# Substitutions in a nanobody against a YdhG-like protein

The starting design was a 118-residue nanobody, modelled against a YdhG-like domain-containing protein from Micrococcales. However plausible they look, the structures and binding effects described here were computed, not measured.

Target sequence: MGEVSDYIAGLEAPDRDVMERIRARAVSLVPDAVEGVSYGMPALRYRDSPLLSIMKAKAHIGLYPYSPPVIEAVASELEGYSWAKGTIRFTPEHPLPDSLVDRIILLRRDEIDEKKKR

Starting design: EVQLVESGGRLVRTGGSLRLSCAASGSLSSMEYMGWFRQAPGKEREVVALIELSPNGEWHADFVKGRFTISRDNAKNTVYLQMNSLKPEDTAVYYCAAASAFPLFDYWGQGTQVTVSS

A model of the two together, with the target as the first chain:
Amino acid sequence: MGEVSDYIAGLEAPDRDVMERIRARAVSLVPDAVEGVSYGMPALRYRDSPLLSIMKAKAHIGLYPYSPPVIEAVASELEGYSWAKGTIRFTPEHPLPDSLVDRIILLRRDEIDEKKKR
Amino acid sequence: EVQLVESGGRLVRTGGSLRLSCAASGSLSSMEYMGWFRQAPGKEREVVALIELSPNGEWHADFVKGRFTISRDNAKNTVYLQMNSLKPEDTAVYYCAAASAFPLFDYWGQGTQVTVSS
Repeated sequence: MGEVSDYIAGLEAPDRDVMERIRARAVSLVPDAVEGVSYGMPALRYRDSPLLSIMKAKAHIGLYPYSPPVIEAVASELEGYSWAKGTIRFTPEHPLPDSLVDRIILLRRDEIDEKKKR
Repeated sequence: EVQLVESGGRLVRTGGSLRLSCAASGSLSSMEYMGWFRQAPGKEREVVALIELSPNGEWHADFVKGRFTISRDNAKNTVYLQMNSLKPEDTAVYYCAAASAFPLFDYWGQGTQVTVSS
């Protein structure tokens, strides 16, 4: 069992369920991703780079793609959500649409792949 | 640019309390998070506490290990870690860090040693 899965499993519903759904989508979309740690936090890692972290804060869940450019690329779809350069915030009561989650994950994967070609 | 300087680390007895300070030179207005990390000998660096700059310009504690408290003094540009009920396993070098694009912590202090004796 991995660092991300162990972290999520220790959470209570509904946080656990929504966060596990995002983890499962990420692994399905990026099968080569592995669970690990980045900056002391649970993270999915892909080709030795951080792909995605998902963490429960006191009042929200944070989604962290490790990429300001990825967040800027989807910013027009974030109306109604609080976000910043590295952080997208949501709650189980106002979840991110699956298609948006998928797009964030794939944009970050593509960004990592582009850097590795160099 | 931001420079971070930790202070307050020292030897304390089990059950004691200690407050660490992190003075920032430069503006913190472009940071999303500040936090405290620690690294014990032979172990990986781990997150201890996080404080977030919310969209409305207020700083709020986001994550704290159970016996600790994180706070900020806006007037002094300083972040504090209050550590209570200290145990020998809390012995470590404690680092202050800041993230302009969380969870990428791109500014780090040099660390301050905390030693908890039996």

Numbering runs sequentially along each chain, without an antibody scheme, and residues belong to the binder unless marked as the target's.

All three binding loops met the target. In CDR1, Glu32 lay against target Ala84 and Lys85, hydrogen-bonding to target Thr87 and the backbone of target Lys85 and Gly86. In CDR2, Glu52 formed a salt bridge with target Arg89. In CDR3, Ala101 touched target Pro68 and Lys85, while Phe102, Pro103, Leu104 and Phe105 covered a largely aromatic patch of target Tyr39, Met41, Tyr64 and Tyr66. This was the first template, meaning the best design so far, from which each new design was made and against which it was judged.

1. Pro103 to Thr with Phe105 to Val ranked far worse. Pro103 had rested on target Met41, Tyr64 and Tyr66, and Phe105 on target Tyr39. The design could not be placed reliably, perhaps because short branched side chains replace rings poorly on an aromatic surface.

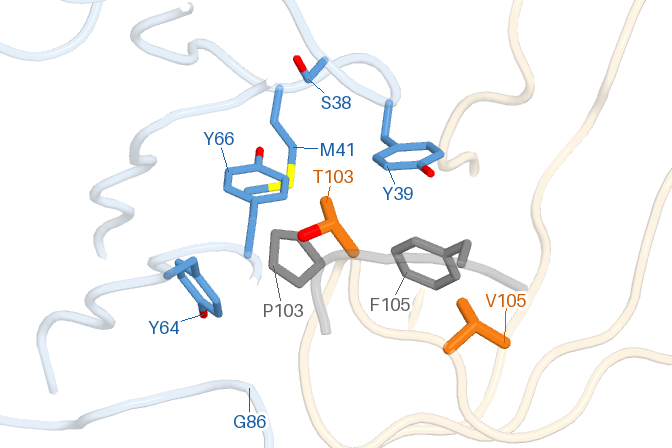
Pro103 to Thr and Phe105 to Val, with old side chains gray, new ones orange, and target residues including Tyr39, Tyr64 and Tyr66 blue. Throughout, dashed lines are the polar contacts of just the one model drawn; only those that persist from model to model count as bonds in the text.

2. With Glu32 to Phe and Ser100 to Leu, computed binding went down sharply. Ser100 had only grazed target Lys85, whereas Glu32 had made hydrogen bonds that a phenyl ring cannot. That loss is a plausible cause, but no dependable structure emerged.

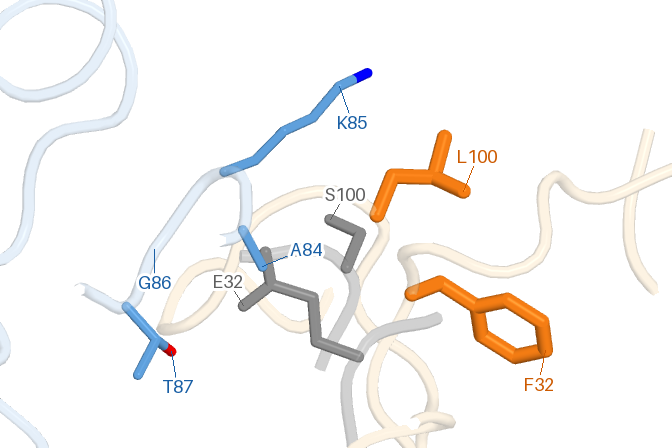
Glu32 to Phe and Ser100 to Leu beside the target loop from Ala84 through Thr87.

3. Pro55 to Arg, Ser100 to Phe and Pro103 to Arg were predicted to be very harmful, and left the binder's position uncertain. Pro55 had brushed target Ser82 and Arg89, so the arginines may have brought like charges together there and disturbed the aromatic patch.

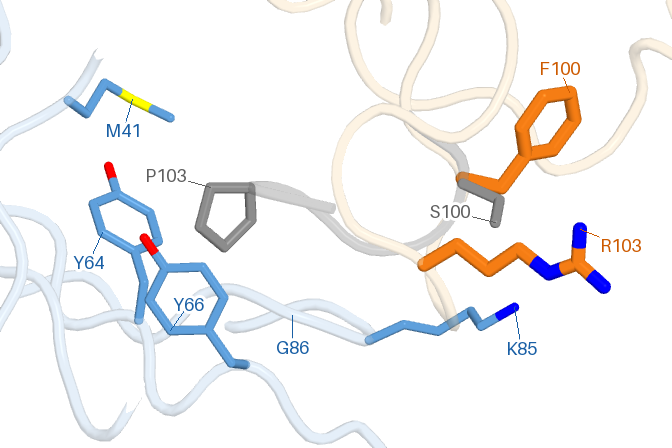
Pro103 to Arg and Ser100 to Phe, overlaid on the template's pose, near target Tyr64, Tyr66 and Lys85.

4. After Ala101 to Glu and Phe102 to Val, the modelled interface deteriorated badly. No clear binding arrangement remained. Glutamate may have fitted poorly beside target Pro68, or valine may have disrupted the packing against target Met41 and Tyr64.

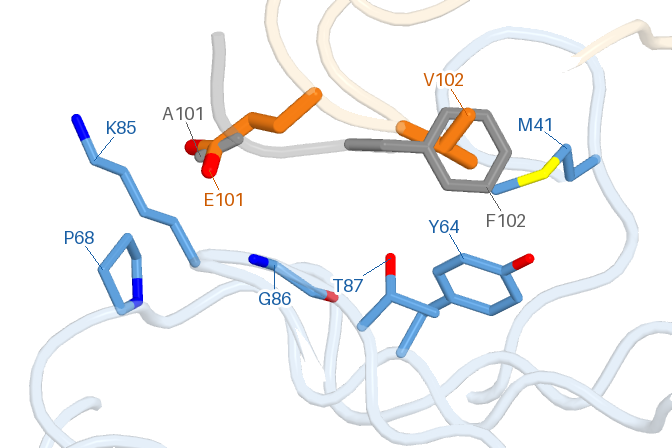
Ala101 to Glu and Phe102 to Val with target Met41, Tyr64, Pro68 and Lys85.

5. Glu32 to Asp and Glu52 to Tyr ranked much worse, with no trustworthy placement. Aspartate keeps the charge but may fall short of the target loop around Gly86, and tyrosine cannot form the salt bridge with target Arg89.

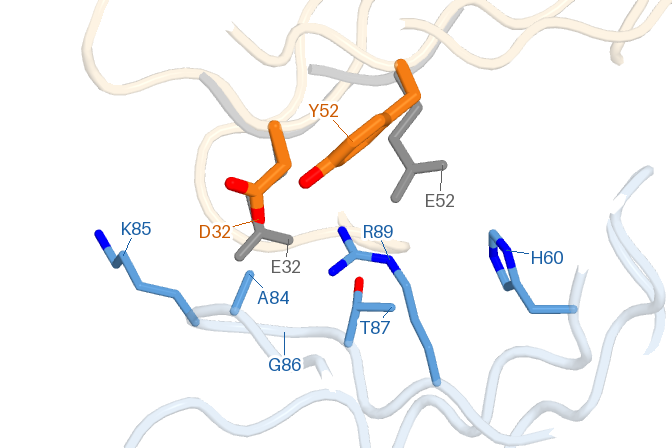
Glu32 to Asp and Glu52 to Tyr, overlaid on the template's pose, near target Gly86, Thr87 and Arg89.

6. Pairing Glu52 to Tyr with Ser100 to Val sent computed binding down. The geometry was again unresolved. Since Ser100 had made little contact, losing the acid facing target Arg89 seems the likelier cause.

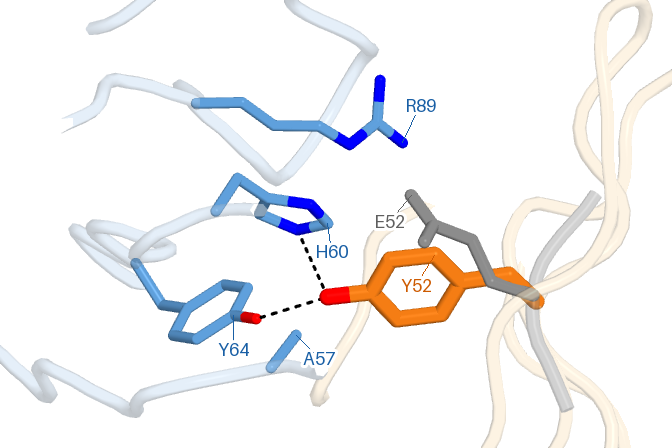
Glu52 to Tyr among target His60, Tyr64 and Arg89.

7. Ala101 to Ser and Leu104 to Gln were predicted to be harmless, with no gain, and were not kept. Ser101 only skimmed target Pro68, Lys85 and Gly86, and Gln104 held target Tyr39 but left target Tyr66. New contacts from Pro55 and the Ser54 backbone to target Arg89 may have compensated.

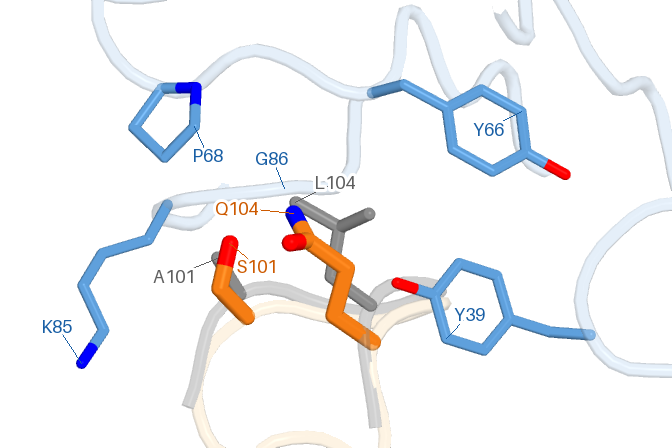
Ala101 to Ser and Leu104 to Gln with target Tyr39, Tyr66, Pro68 and Lys85.

8. The design carrying Phe102 to Ile, Pro103 to Gly and Phe105 to Trp ranked worse and had no convincing fit. All three original residues had lain on the aromatic patch. Glycine removes proline's ring and rigidity, which may have loosened CDR3.

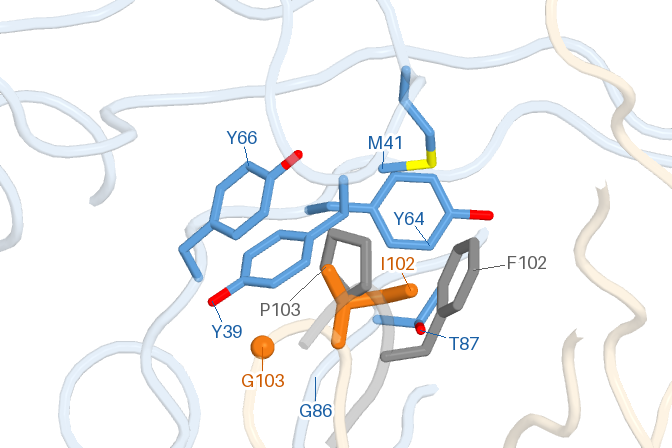
Phe102 to Ile and Pro103 to Gly near target Met41, Tyr64 and Tyr66.

9. With Pro55 to Leu and Ser100 to Glu, computed binding went up, and this design became the template. Two marginal contacts grew substantial: the longer Leu55 leaned on target Arg89, and Glu100 formed a salt bridge with target Lys85. The binder shifted, and Glu32 lost its hydrogen bond to that lysine's backbone.

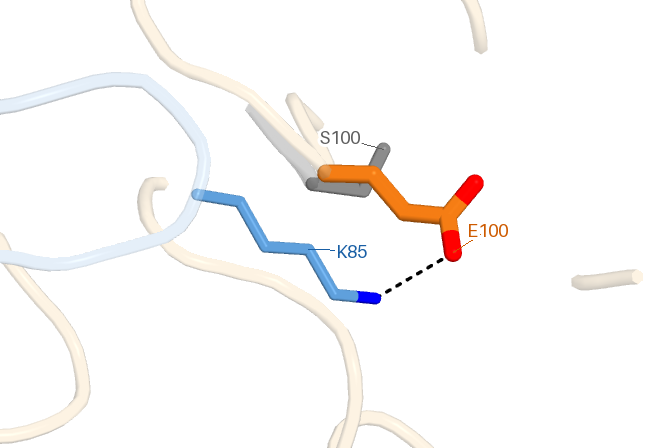
Ser100 to Glu beside target Lys85.

10. Phe102 to Arg, Pro103 to Gly and Phe105 to Ile ranked far worse than the new template. No reliable complex was obtained. Extra charge and flexibility probably suited the aromatic patch less than the rings they replaced.

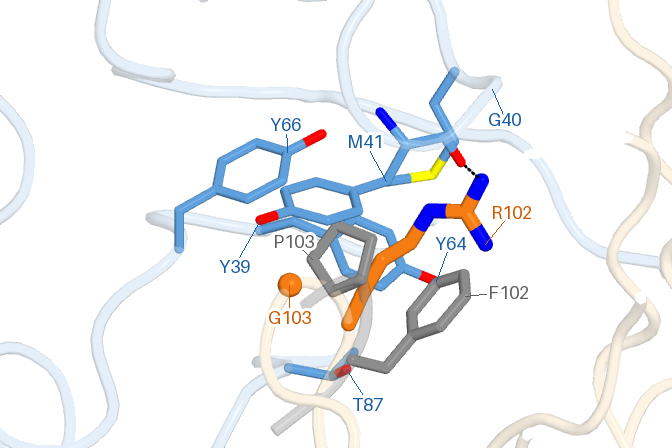
Phe102 to Arg and Pro103 to Gly with target Tyr39, Met41, Tyr64 and Tyr66.

11. Ala101 to Tyr with Phe102 to Leu was predicted to be strongly harmful. Tyrosine may have been too bulky for alanine's place by target Pro68 and Lys85, although the placement was too uncertain to tell, and leucine may also have mattered.

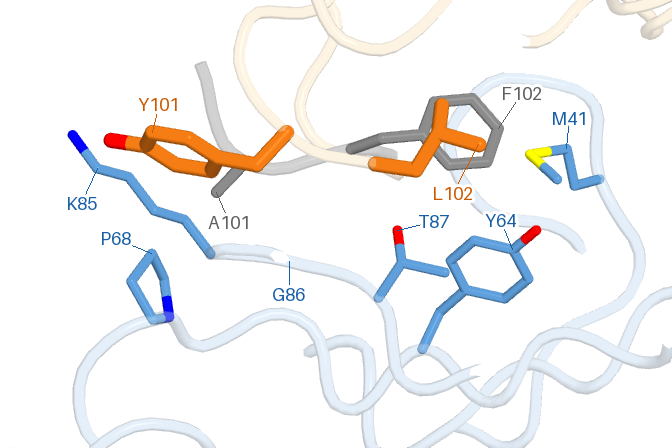
Ala101 to Tyr and Phe102 to Leu near target Tyr64, Pro68 and Lys85.

12. After Tyr33 to Met, Ser54 to Asp and Phe102 to Ala, the modelled interface improved greatly, and all three entered the template. Met33 settled against target Tyr64, which Tyr33 had scarcely reached, and Asp54 turned a faint contact with target Arg89 into a salt bridge. Ala102 kept target Tyr64 but gave up target Met41. Hydrogen bonds appeared from the Ser30 backbone to target Lys85, from Glu32 to the target Thr87 backbone, and between the backbones of framework Val47 and target Gly40, while Glu100 lost its salt bridge. Removing two bulky rings may have allowed closer seating, but no single substitution can be credited.

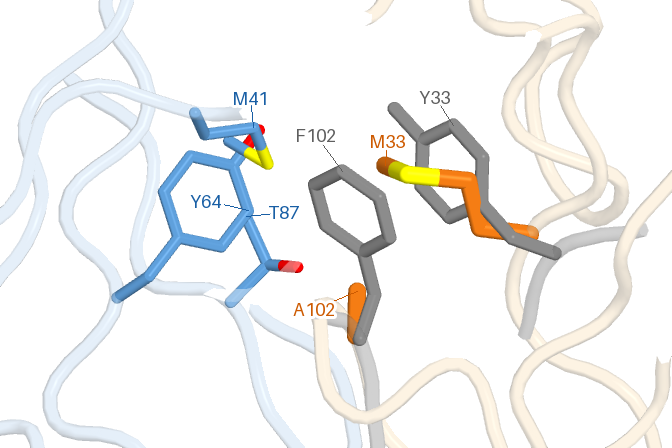
Tyr33 to Met and Phe102 to Ala with target Met41, Tyr64 and Thr87.

13. Leu55 to Trp, Trp59 to Gln and Glu100 to Tyr left computed binding about level, so the template stood. Trp59 had hydrogen-bonded to target Tyr7 and lain along target Met55, Lys56 and Ala57, whereas Gln59 made only a backbone hydrogen bond with target Lys58. Gains may have offset this: Trp55 spread over target His60, Ser82 and Arg89, Tyr100 engaged target Lys85, and Glu58 added contacts with target Ala57 and Lys58.

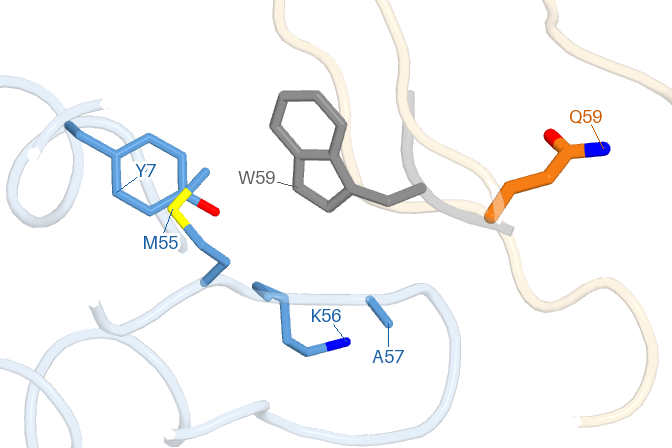
Trp59 to Gln beside target Tyr7, Met55, Lys56 and Ala57.

14. Glu58 to Trp, Trp59 to Tyr and Pro103 to Arg ranked much worse, without a credible binding position. Glu58 had paired its backbone with that of target Lys58, next to Trp59's contacts. Disturbing that stretch, or again putting arginine on the aromatic patch, could explain the result.

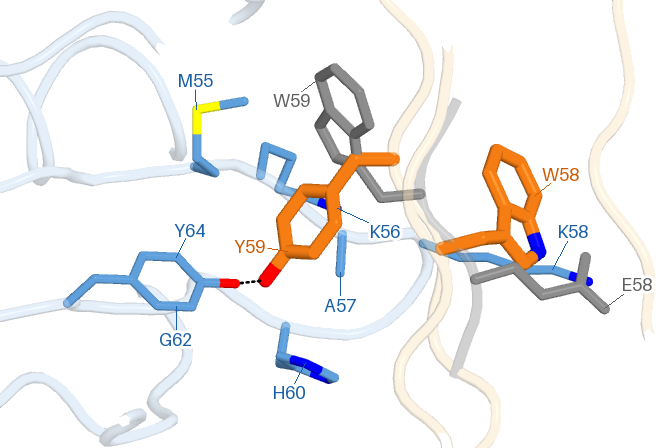
Glu58 to Trp and Trp59 to Tyr along target Met55 through Lys58.

15. Computed binding went down with Met33 to Phe and Leu55 to Pro. Phe33 touched target Met41 as well as Tyr64, but the restored proline let go of target Arg89. The Ser30 and Val47 hydrogen bonds vanished, as did Val47's contact with target Met41. Glu100 regained its salt bridge, apparently not enough to compensate.

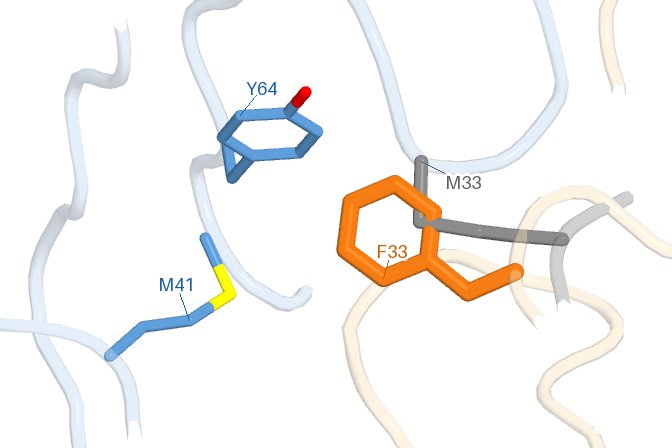
Met33 to Phe with target Met41 and Tyr64.

16. With Glu32 to Tyr and Leu104 to Trp, the modelled interface deteriorated severely. Tyr32 lay against target Pro68, Lys85 and Gly86 without glutamate's hydrogen bonds, and Trp104 held target Tyr39 but lost target Tyr66. The binder moved, breaking the Ser30 and Val47 hydrogen bonds, and Glu52 traded target His60 for target Thr87. New packing seemingly could not replace the polar network.

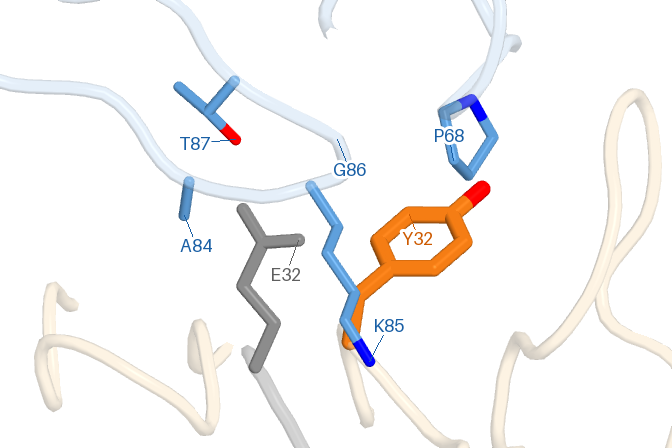
Glu32 to Tyr near target Pro68, Lys85, Gly86 and Thr87.

17. Ala102 to Val, Pro103 to Ala and Phe105 to Glu were predicted to be very harmful. Val102 reached across the aromatic patch, but Ala103 retained only target Tyr66, and Glu105 made no lasting contact. Val47 also came away from target Gly40 and Met41. Valine's gains probably could not cover these losses.

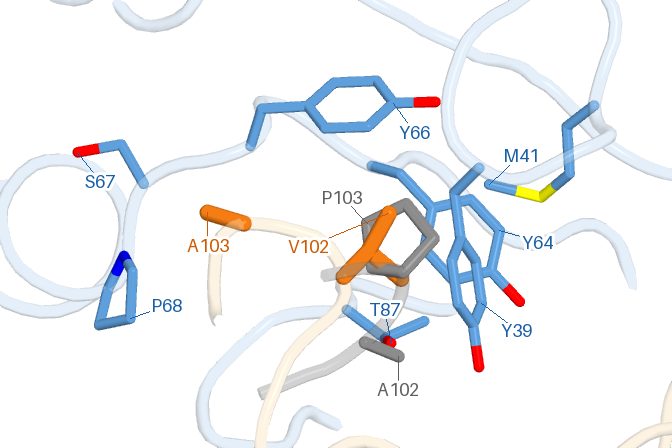
Ala102 to Val and Pro103 to Ala with target Tyr39, Met41, Tyr64 and Tyr66.

Design 12 was the best overall, ranking far better than the start, with a confidently predicted interface. It carried Tyr33 to Met, Ser54 to Asp, Pro55 to Leu, Ser100 to Glu and Phe102 to Ala.

Final design: EVQLVESGGRLVRTGGSLRLSCAASGSLSSMEMMGWFRQAPGKEREVVALIELDLNGEWHADFVKGRFTISRDNAKNTVYLQMNSLKPEDTAVYYCAAAEAAPLFDYWGQGTQVTVSS

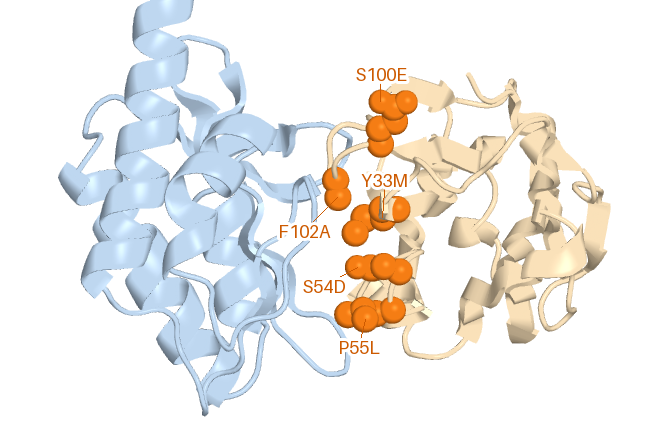
The final complex, with the target pale blue, the binder pale orange, and side chains that differ from the start as orange spheres.

The predictions favor acids facing the target's polar features: Glu32 hydrogen-bonding to the loop at target Gly86 and Thr87, and Glu52 and Asp54 pairing with target Arg89, with a sizeable nonpolar residue at binder position 55 alongside. Glu100's salt bridge appeared dispensable.

On the aromatic patch, they favor compact nonpolar packing: flexible Met33, small Ala102, rigid Pro103 and aromatic Phe105, with a small residue at 101 and the Val47 backbone close enough to bond with target Gly40. Positions 59 and 104 each tolerated glutamine when other contacts grew.

They disfavor replacing Glu32, Glu52 or Pro103, adding bulk at 101, and putting charge on the aromatic patch. Because every design combined substitutions, these preferences for individual positions remain inferences.